# A helical minibinder against a ParE-like toxin

The starting design is a 93-residue minibinder that lays its fourth helix across the helices and strands of a bacterial ParE-like toxin domain-containing protein. Its third helix and the connecting loop add contacts at the margins.

Target sequence: MISELNDDFVKCFSKLPERVKRSARKSYKIWKQNPYHPSLDFKPVHPTKPIYSVRVSIGWRALGVMTDDVIVWFWIGSHSEYNKILKK

Starting design: SLLEELVSIFNRFEASSDKEERARLGKRLLRLARELYEEIKGKISESERGRLRRLIEAFKKAIADSDETGDDSLLFWQMDQAVDAFIYIIANN

Co-folded model of the target and the binder:
């Protein structure tokens, strides 16, 4: 499974607290070895679009779009903002 | 092979704690990634070419950002994604 970070993700990531940046890199390494590792809670979160969520740490989430065997991570941020994005 | 060299340089980057060495290895990896792309571009699909070009561009930007800020947290990530994409695409062609 191939992973990409788009420009929006990079912007979001650069604003994160340092501890969250470290957690995100750790989560990426775990996801790469096993996307379905229990600590990740990697799952689809949209009824019709192939949007997936992953847990970065307590209170922090990332979102990606899956196409074939490729995920493009487009957002990372607080759980509070995550809930607002997924409101429907 | 160029792919083996790409992986070797990435492994050295991952193992290094020296920021100057990591910066040099990142630039070397970028040059090698461009060479490997040119070697394989005629053998892979238009979609695969587009993806590798995007990953190489993102990798180049991560080098520039790391040089400006001194924070290479995204550089490692972008290098790893580029290397993984080459491995995957070559294995499927």
């Amino acid at each position: 499974m191939i992973s990409e970070l788009n420009d929006d993700f990079v912007k979001c990531f650069s604003k994160l607290p340092e501890r969250v940046k470290r957690s995100a890199r750790k989560s990426y390494k775990i996801w790469k070895q096993n996307p379905y590792h229990p600590s990740l809670d990697f799952k689809p979160v949209h009824p019709t679009k192939p949007i997936y969520s992953v847990r970065v740490s307590i209170g922090w989430r990332a979102l990606g779009v899956m196409t074939d065997d490729v995920i493009v991570w487009f957002w990372i941020g607080s759980h509070s903002e995550y809930n607002k994005i997924l409101k429907k | 092979s160029l792919l083996e060299e790409l992986v070797s340089i990435f492994n050295r980057f991952e193992a290094s704690s020296d920021k100057e060495e990591r910066a040099r290895l990142g630039k070397r990896l970028l040059r090698l990634a461009r060479e490997l792309y040119e070697e394989i571009k005629g053998k892979i699909s238009e979609s695969e070419r587009g993806r590798l070009r995007r990953l190489i561009e993102a990798f180049k930007k991560a080098i520039a950002d790391s040089d400006e800020t001194g924070d290479d947290s995204l550089l490692f990530w972008q290098m790893d994604q580029a290397v993984d994409a080459f491995i995957y695409i070559i294995a499927n062609n």

Every structure and binding outcome here is computed, not measured. Each mutant is made from the incumbent, the best design so far, and compared with it. Substitutions are always in the binder.

## The loop and the face of helix 4

Leu74, early in helix 4, rests against the target's Val10 and Phe13. What happens when Leu74Gly removes its side chain?

Result: Predicted binding is greatly reduced, and the incumbent stays. The mutant cannot be placed on the target with confidence. Glycine probably costs both a hydrophobic contact and some helix stability.

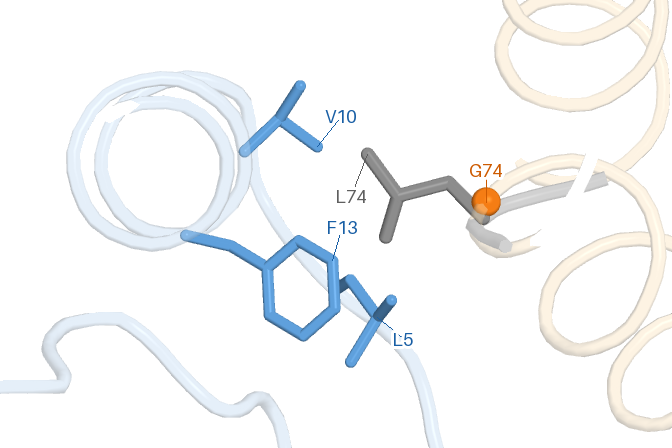
Leu74Gly laid onto the earlier design's pose, with the old side chain gray, the new residue orange, and target Leu5, Val10 and Phe13 blue. Here and below, any dashes link polar atoms that lie close in one sampled model; a bond that most other predictions lack is treated as absent in the text.

Trp77 sits among the target's Leu5, Phe9, Phe13, Ala24, Arg25 and Tyr28. How does the smaller ring of Trp77Phe fare?

Result: The mutant is a far better predicted binder and becomes the incumbent. Phe77 keeps target Phe13, Ala24, Arg25 and Tyr28, while binder Phe76 gains Tyr28. Several other contacts lapse, so the contacts alone do not explain the gain. Perhaps phenylalanine fits this hydrophobic patch with less strain.

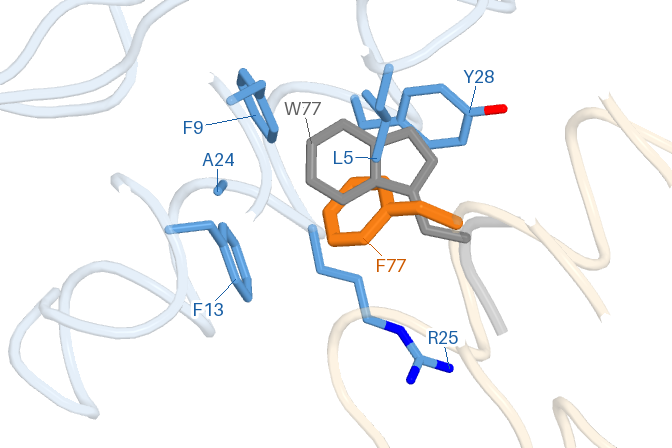
Trp77Phe among target Leu5, Phe9, Phe13, Ala24, Arg25 and Tyr28.

In the binder's loop, Asp71 forms a salt bridge with target Lys21 but lies near the like charge of Glu18. What does the uncharged Asp71Leu do?

Result: Predicted binding is sharply reduced, so Asp71 remains. Leucine finds no lasting partner. Binder Glu14 gains a salt bridge to target Arg25, but the binder's Phe76 and Phe77 both lose packing. The bridge to Lys21 seems to be worth more than relief from any repulsion.

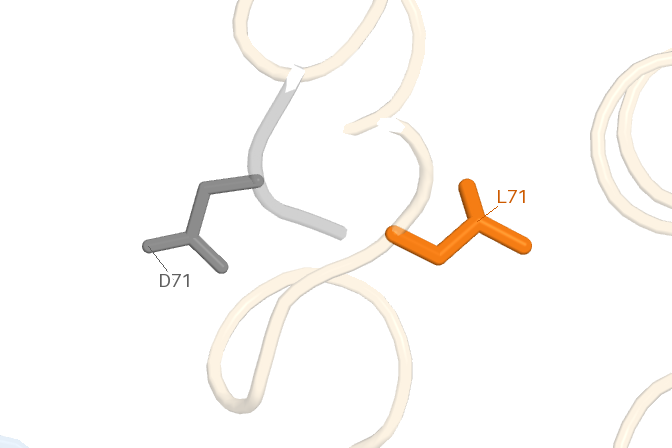
Asp71Leu, with the old binder laid onto the new pose and no target residue near enough to draw.

Gln81 hydrogen-bonds to target Ser3 and lies along the strand from Ser3 to Leu5. How does Gln81Asp, shorter and charged, suit this spot?

Result: This is a much poorer predicted binder, and it is dropped. No reliable bound arrangement emerges. A likely cause is the cost of partly burying a negative charge beside the target's Glu4.

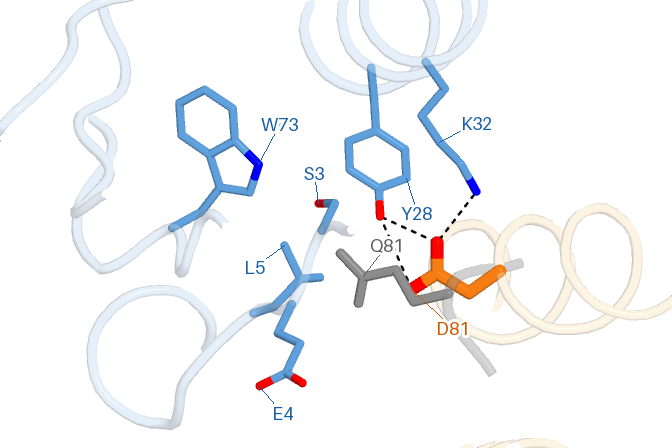
Gln81Asp with target Ser3, Glu4, Leu5, Tyr28, Lys32 and Trp73.

Asp71 still pairs with target Lys21. What if Asp71Pro puts a rigid residue in the loop?

Result: Predicted binding is reduced, and the incumbent holds. The backbone at Pro71 hydrogen-bonds to target Arg25, but the Lys21 bridge is gone, and binder Ser73 and Phe76 lose packing. As with leucine, new contacts elsewhere apparently cannot replace what aspartate provides.

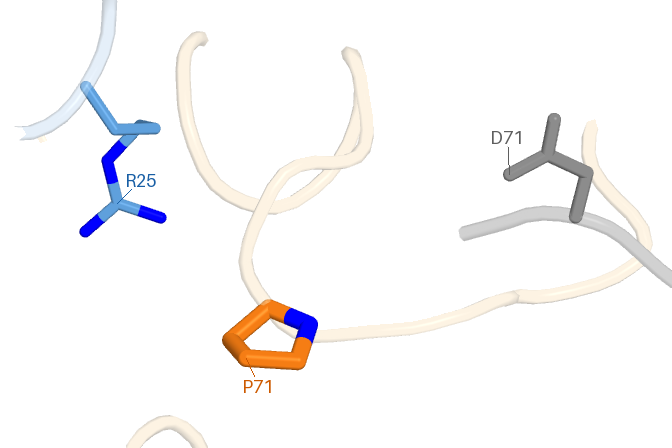
Asp71Pro near target Arg25, with the old binder laid onto the new pose.

Gln78 only grazes the target's Leu5 and Val10. Does shortening it through Gln78Asn matter?

Result: Predicted binding is essentially unchanged, and Gln78 is kept. Asn78 just brushes Leu5. Binder Asp71 and Ser73 gain polar contacts with target Arg25, while Asp80 loses its packing against target Lys32. So marginal a position probably has little to lose from a conservative substitution.

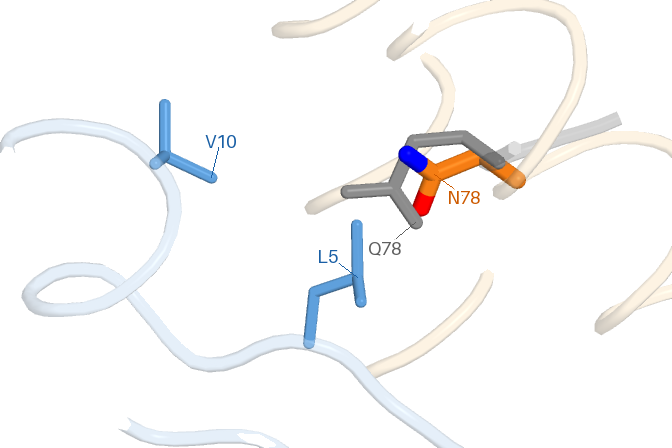
Gln78Asn beside target Leu5 and Val10.

Asp80 hydrogen-bonds to target Tyr28 and forms a salt bridge with Lys32, lying against both. What comes of a large aromatic here, Asp80Trp?

Result: The mutant is a poorer predicted binder and is set aside. Tryptophan touches target Tyr28, Lys29 and Lys32 but makes neither polar interaction. This basic stretch of the target appears to prefer a complementary charge to added surface.

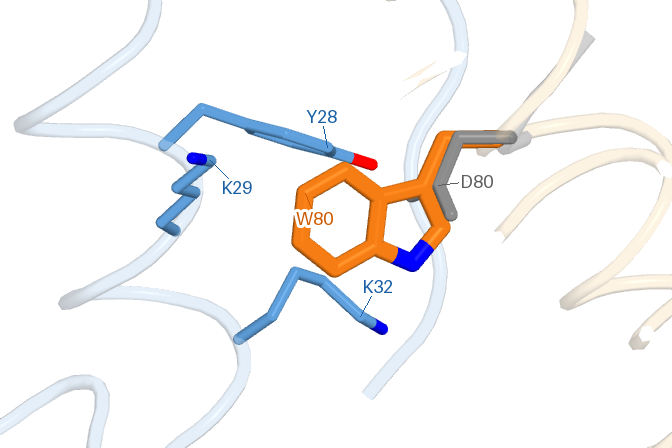
Asp80Trp with target Tyr28, Lys29 and Lys32.

## Along the target's strands

Leu55, in helix 3, leans on the target's Glu4. Does its isomer, in Leu55Ile, behave any differently?

Result: Predicted binding is reduced, so leucine stays. Ile55 touches the same residue, and the contacts offer no explanation. Branching next to the backbone may suit this helical site less well.

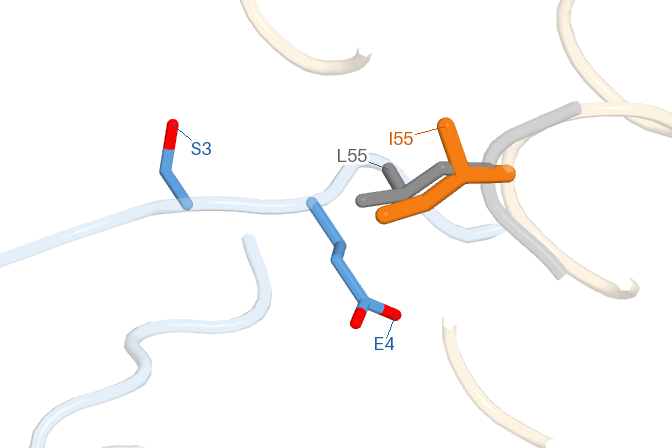
Leu55Ile beside target Ser3 and Glu4.

Gln81 retains its hydrogen bond to target Ser3 and its contacts with Glu4 and Leu5. What follows when Gln81Leu makes it nonpolar?

Result: Predicted binding is greatly improved, and this mutant takes over as incumbent. Leu81 gives up the hydrogen bond, still lies along the strand and reaches target Tyr28. Nearby packing shifts: binder Phe77 trades target Ala24 for Phe9, and binder Phe76 leaves Tyr28 and Lys29. Taken with the aspartate mutant, this suggests a sheltered site that favors a hydrophobic side chain.

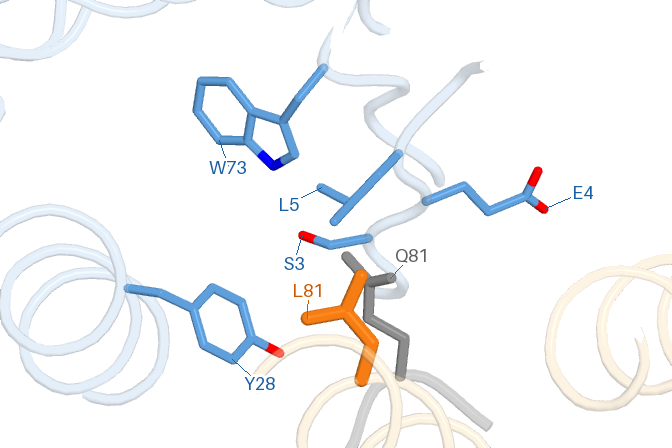
Gln81Leu with target Ser3, Glu4, Leu5, Tyr28 and Trp73.

In this incumbent, Arg51 of helix 3 rests against target Val70. What is the effect of Arg51Ile?

Result: The mutant is a better predicted binder, and Ile51 is carried forward. It contacts target Ile2 as well as Val70. A compact hydrocarbon plausibly matches these aliphatic residues better than a long, charged arginine does.

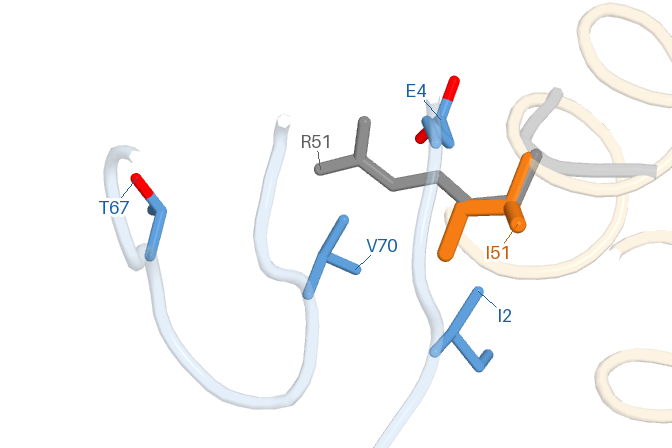
Arg51Ile with target Ile2, Glu4, Thr67 and Val70.

One turn along, Arg54 makes a salt bridge with the target's Glu4. How does Arg54Tyr compare?

Result: Predicted binding is about the same, and Arg54 stays. Tyrosine lies against Glu4 and hydrogen-bonds to the backbone of target Leu5. These interactions may offset the loss of arginine's bridge and of another between binder Asp80 and target Arg25.

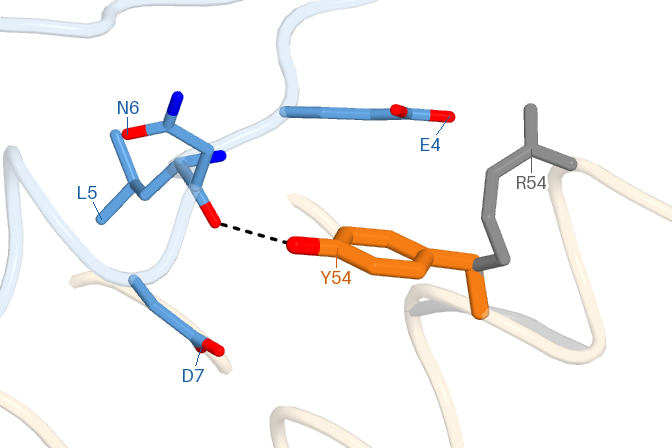
Arg54Tyr alongside target Glu4, Leu5, Asn6 and Asp7.

## Helix 4 and the surrounding surface

Phe76 now contacts only the target's Arg25. What happens when Phe76Ala takes away the ring?

Result: Predicted binding is improved, making this the incumbent. Ala76 scarcely reaches Arg25, and no new contact accounts for the gain. The ring may have been awkward bulk beside a charged part of the target.

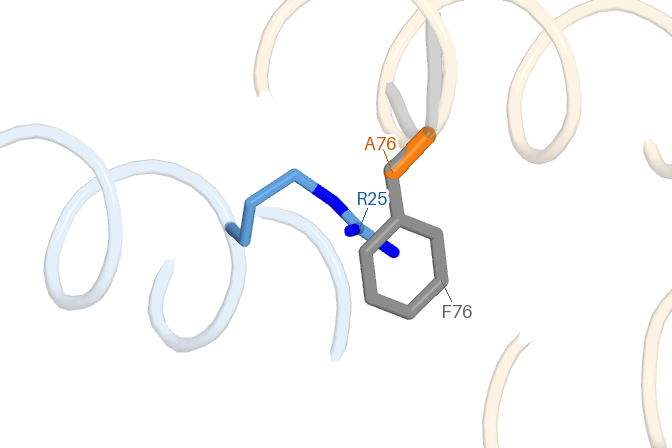
Phe76Ala beside target Arg25.

Leu81 nestles against target Ser3, Glu4, Leu5 and Tyr28. How does the site respond to the smaller Leu81Val?

Result: The mutant is a comparable predicted binder, and Leu81 is retained. Valine keeps all these partners except Glu4, while binder Ile51 loses target Val70. Across the variants at this position, nonpolar character seems to count for more than exact shape.

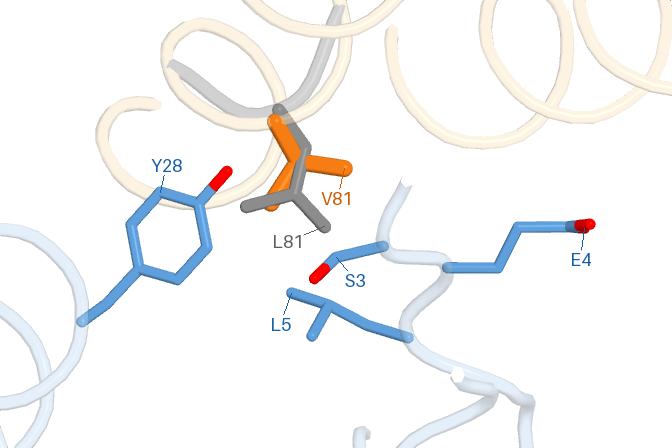
Leu81Val with target Ser3, Glu4, Leu5 and Tyr28.

The binder has its own Glu4, in helix 1, with no persistent target contact. Does reversing its charge through Glu4Arg have an effect?

Result: Predicted binding is effectively unchanged, and the substitution is not kept. Arg4 has no steady partner either, presumably because it lies too far from the target.

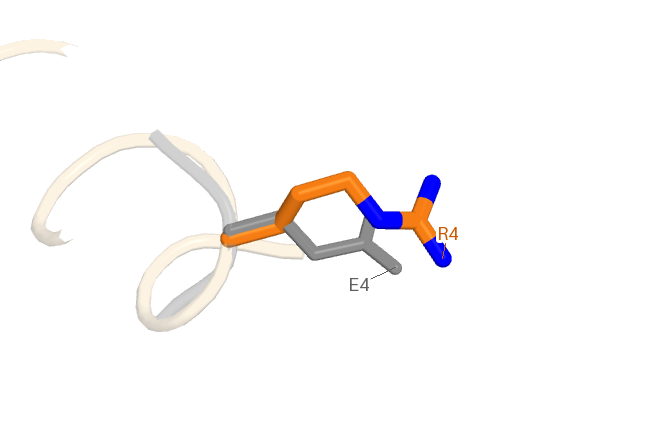
Glu4Arg in the binder, with no target residue close enough to show.

Asp80 now forms salt bridges with target Arg25, Lys29 and Lys32 and touches Tyr28. What about Asp80Tyr, an aromatic with a polar tip?

Result: Predicted binding is reduced, so aspartate remains. Tyr80 lies against Tyr28 and Lys29 but has no charge to sustain the bridges, and a new hydrogen bond from binder Ser73 to target Glu18 does not make up the difference. As with tryptophan, the missing charge is the likely cause.

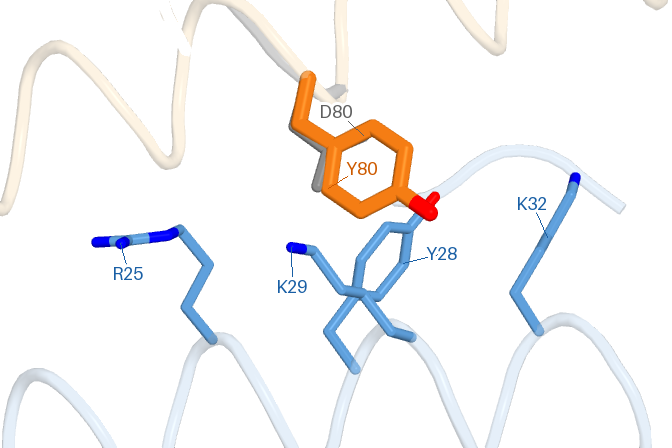
Asp80Tyr with target Arg25, Tyr28, Lys29 and Lys32.

Ala76 makes only glancing contact with target Arg25. What does Ala76Gly do by removing its methyl group?

Result: There is no clear change in predicted binding, and Ala76 stays. Glycine also just skims Arg25. This fits the idea that the earlier gain comes from shedding the ring, with little owed to alanine itself.

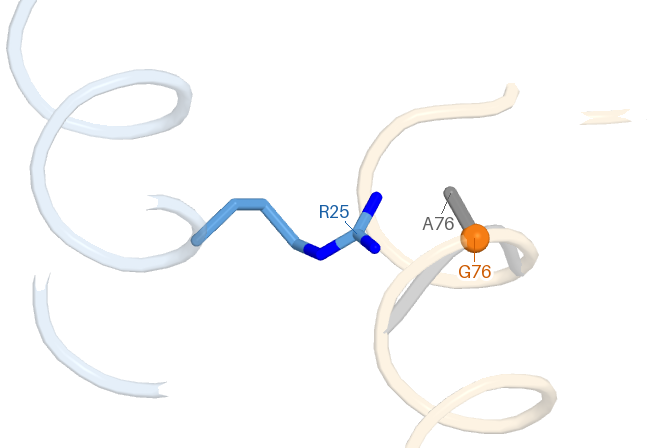
Ala76Gly beside target Arg25.

Tyr88, late in helix 4, covers target Met1, Ile2 and Asp69 and hydrogen-bonds to that aspartate. How does Tyr88Leu fare?

Result: Predicted binding stays about level, and the incumbent keeps Tyr88. Leucine holds Met1 and Ile2 but loses Asp69, which suggests that the hydrogen bond adds little at this edge.

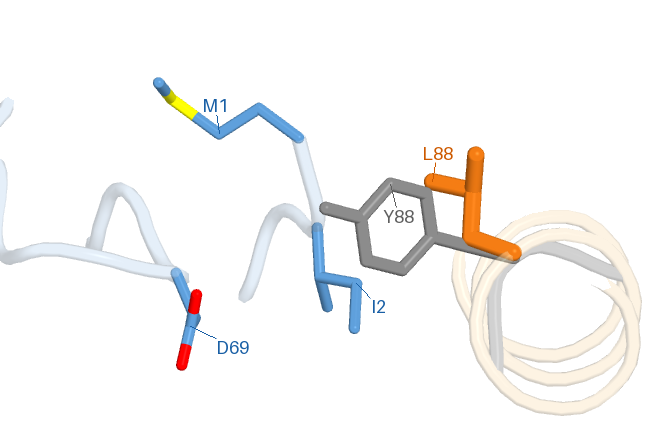
Tyr88Leu with target Met1, Ile2 and Asp69.

## The whole interface

The best design in the series combines Arg51Ile, Phe76Ala, Trp77Phe and Gln81Leu. It is a far better predicted binder than the start, and its interface is modelled with confidence.

Final design: SLLEELVSIFNRFEASSDKEERARLGKRLLRLARELYEEIKGKISESERGILRRLIEAFKKAIADSDETGDDSLLAFQMDLAVDAFIYIIANN

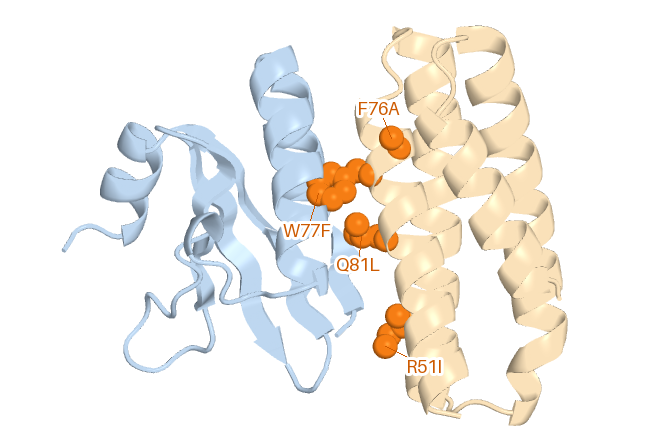
The final complex, with the target pale blue, the binder pale orange and the side chains that differ from the start as orange spheres.

What, then, does this target want? The predictions favor a hydrophobic stripe along binder helix 4. Leu74 covers target Val10 and Phe13, phenylalanine is preferred to tryptophan at 77, and leucine or valine at 81 lies between the target's strand and Tyr28. Helix 3 extends the stripe with Ile51 against target Ile2 and Val70, and leucine is favored over isoleucine at 55.

Beside that stripe, the predictions favor acidic residues facing the target's basic helix: binder Asp71 for Lys21, and binder Asp80 for Arg25, Lys29 and Lys32. Position 76 does best when small. Binder positions 4, 54, 78 and 88 each tolerate the one alternative tried.

The predictions argue against stripping the side chain from 74, placing aspartate at 81, or trading the aspartates at 71 and 80 for nonpolar or aromatic residues. Extra bulk is no guarantee of better predicted binding: at both 76 and 77, a smaller side chain than the starting one is favored.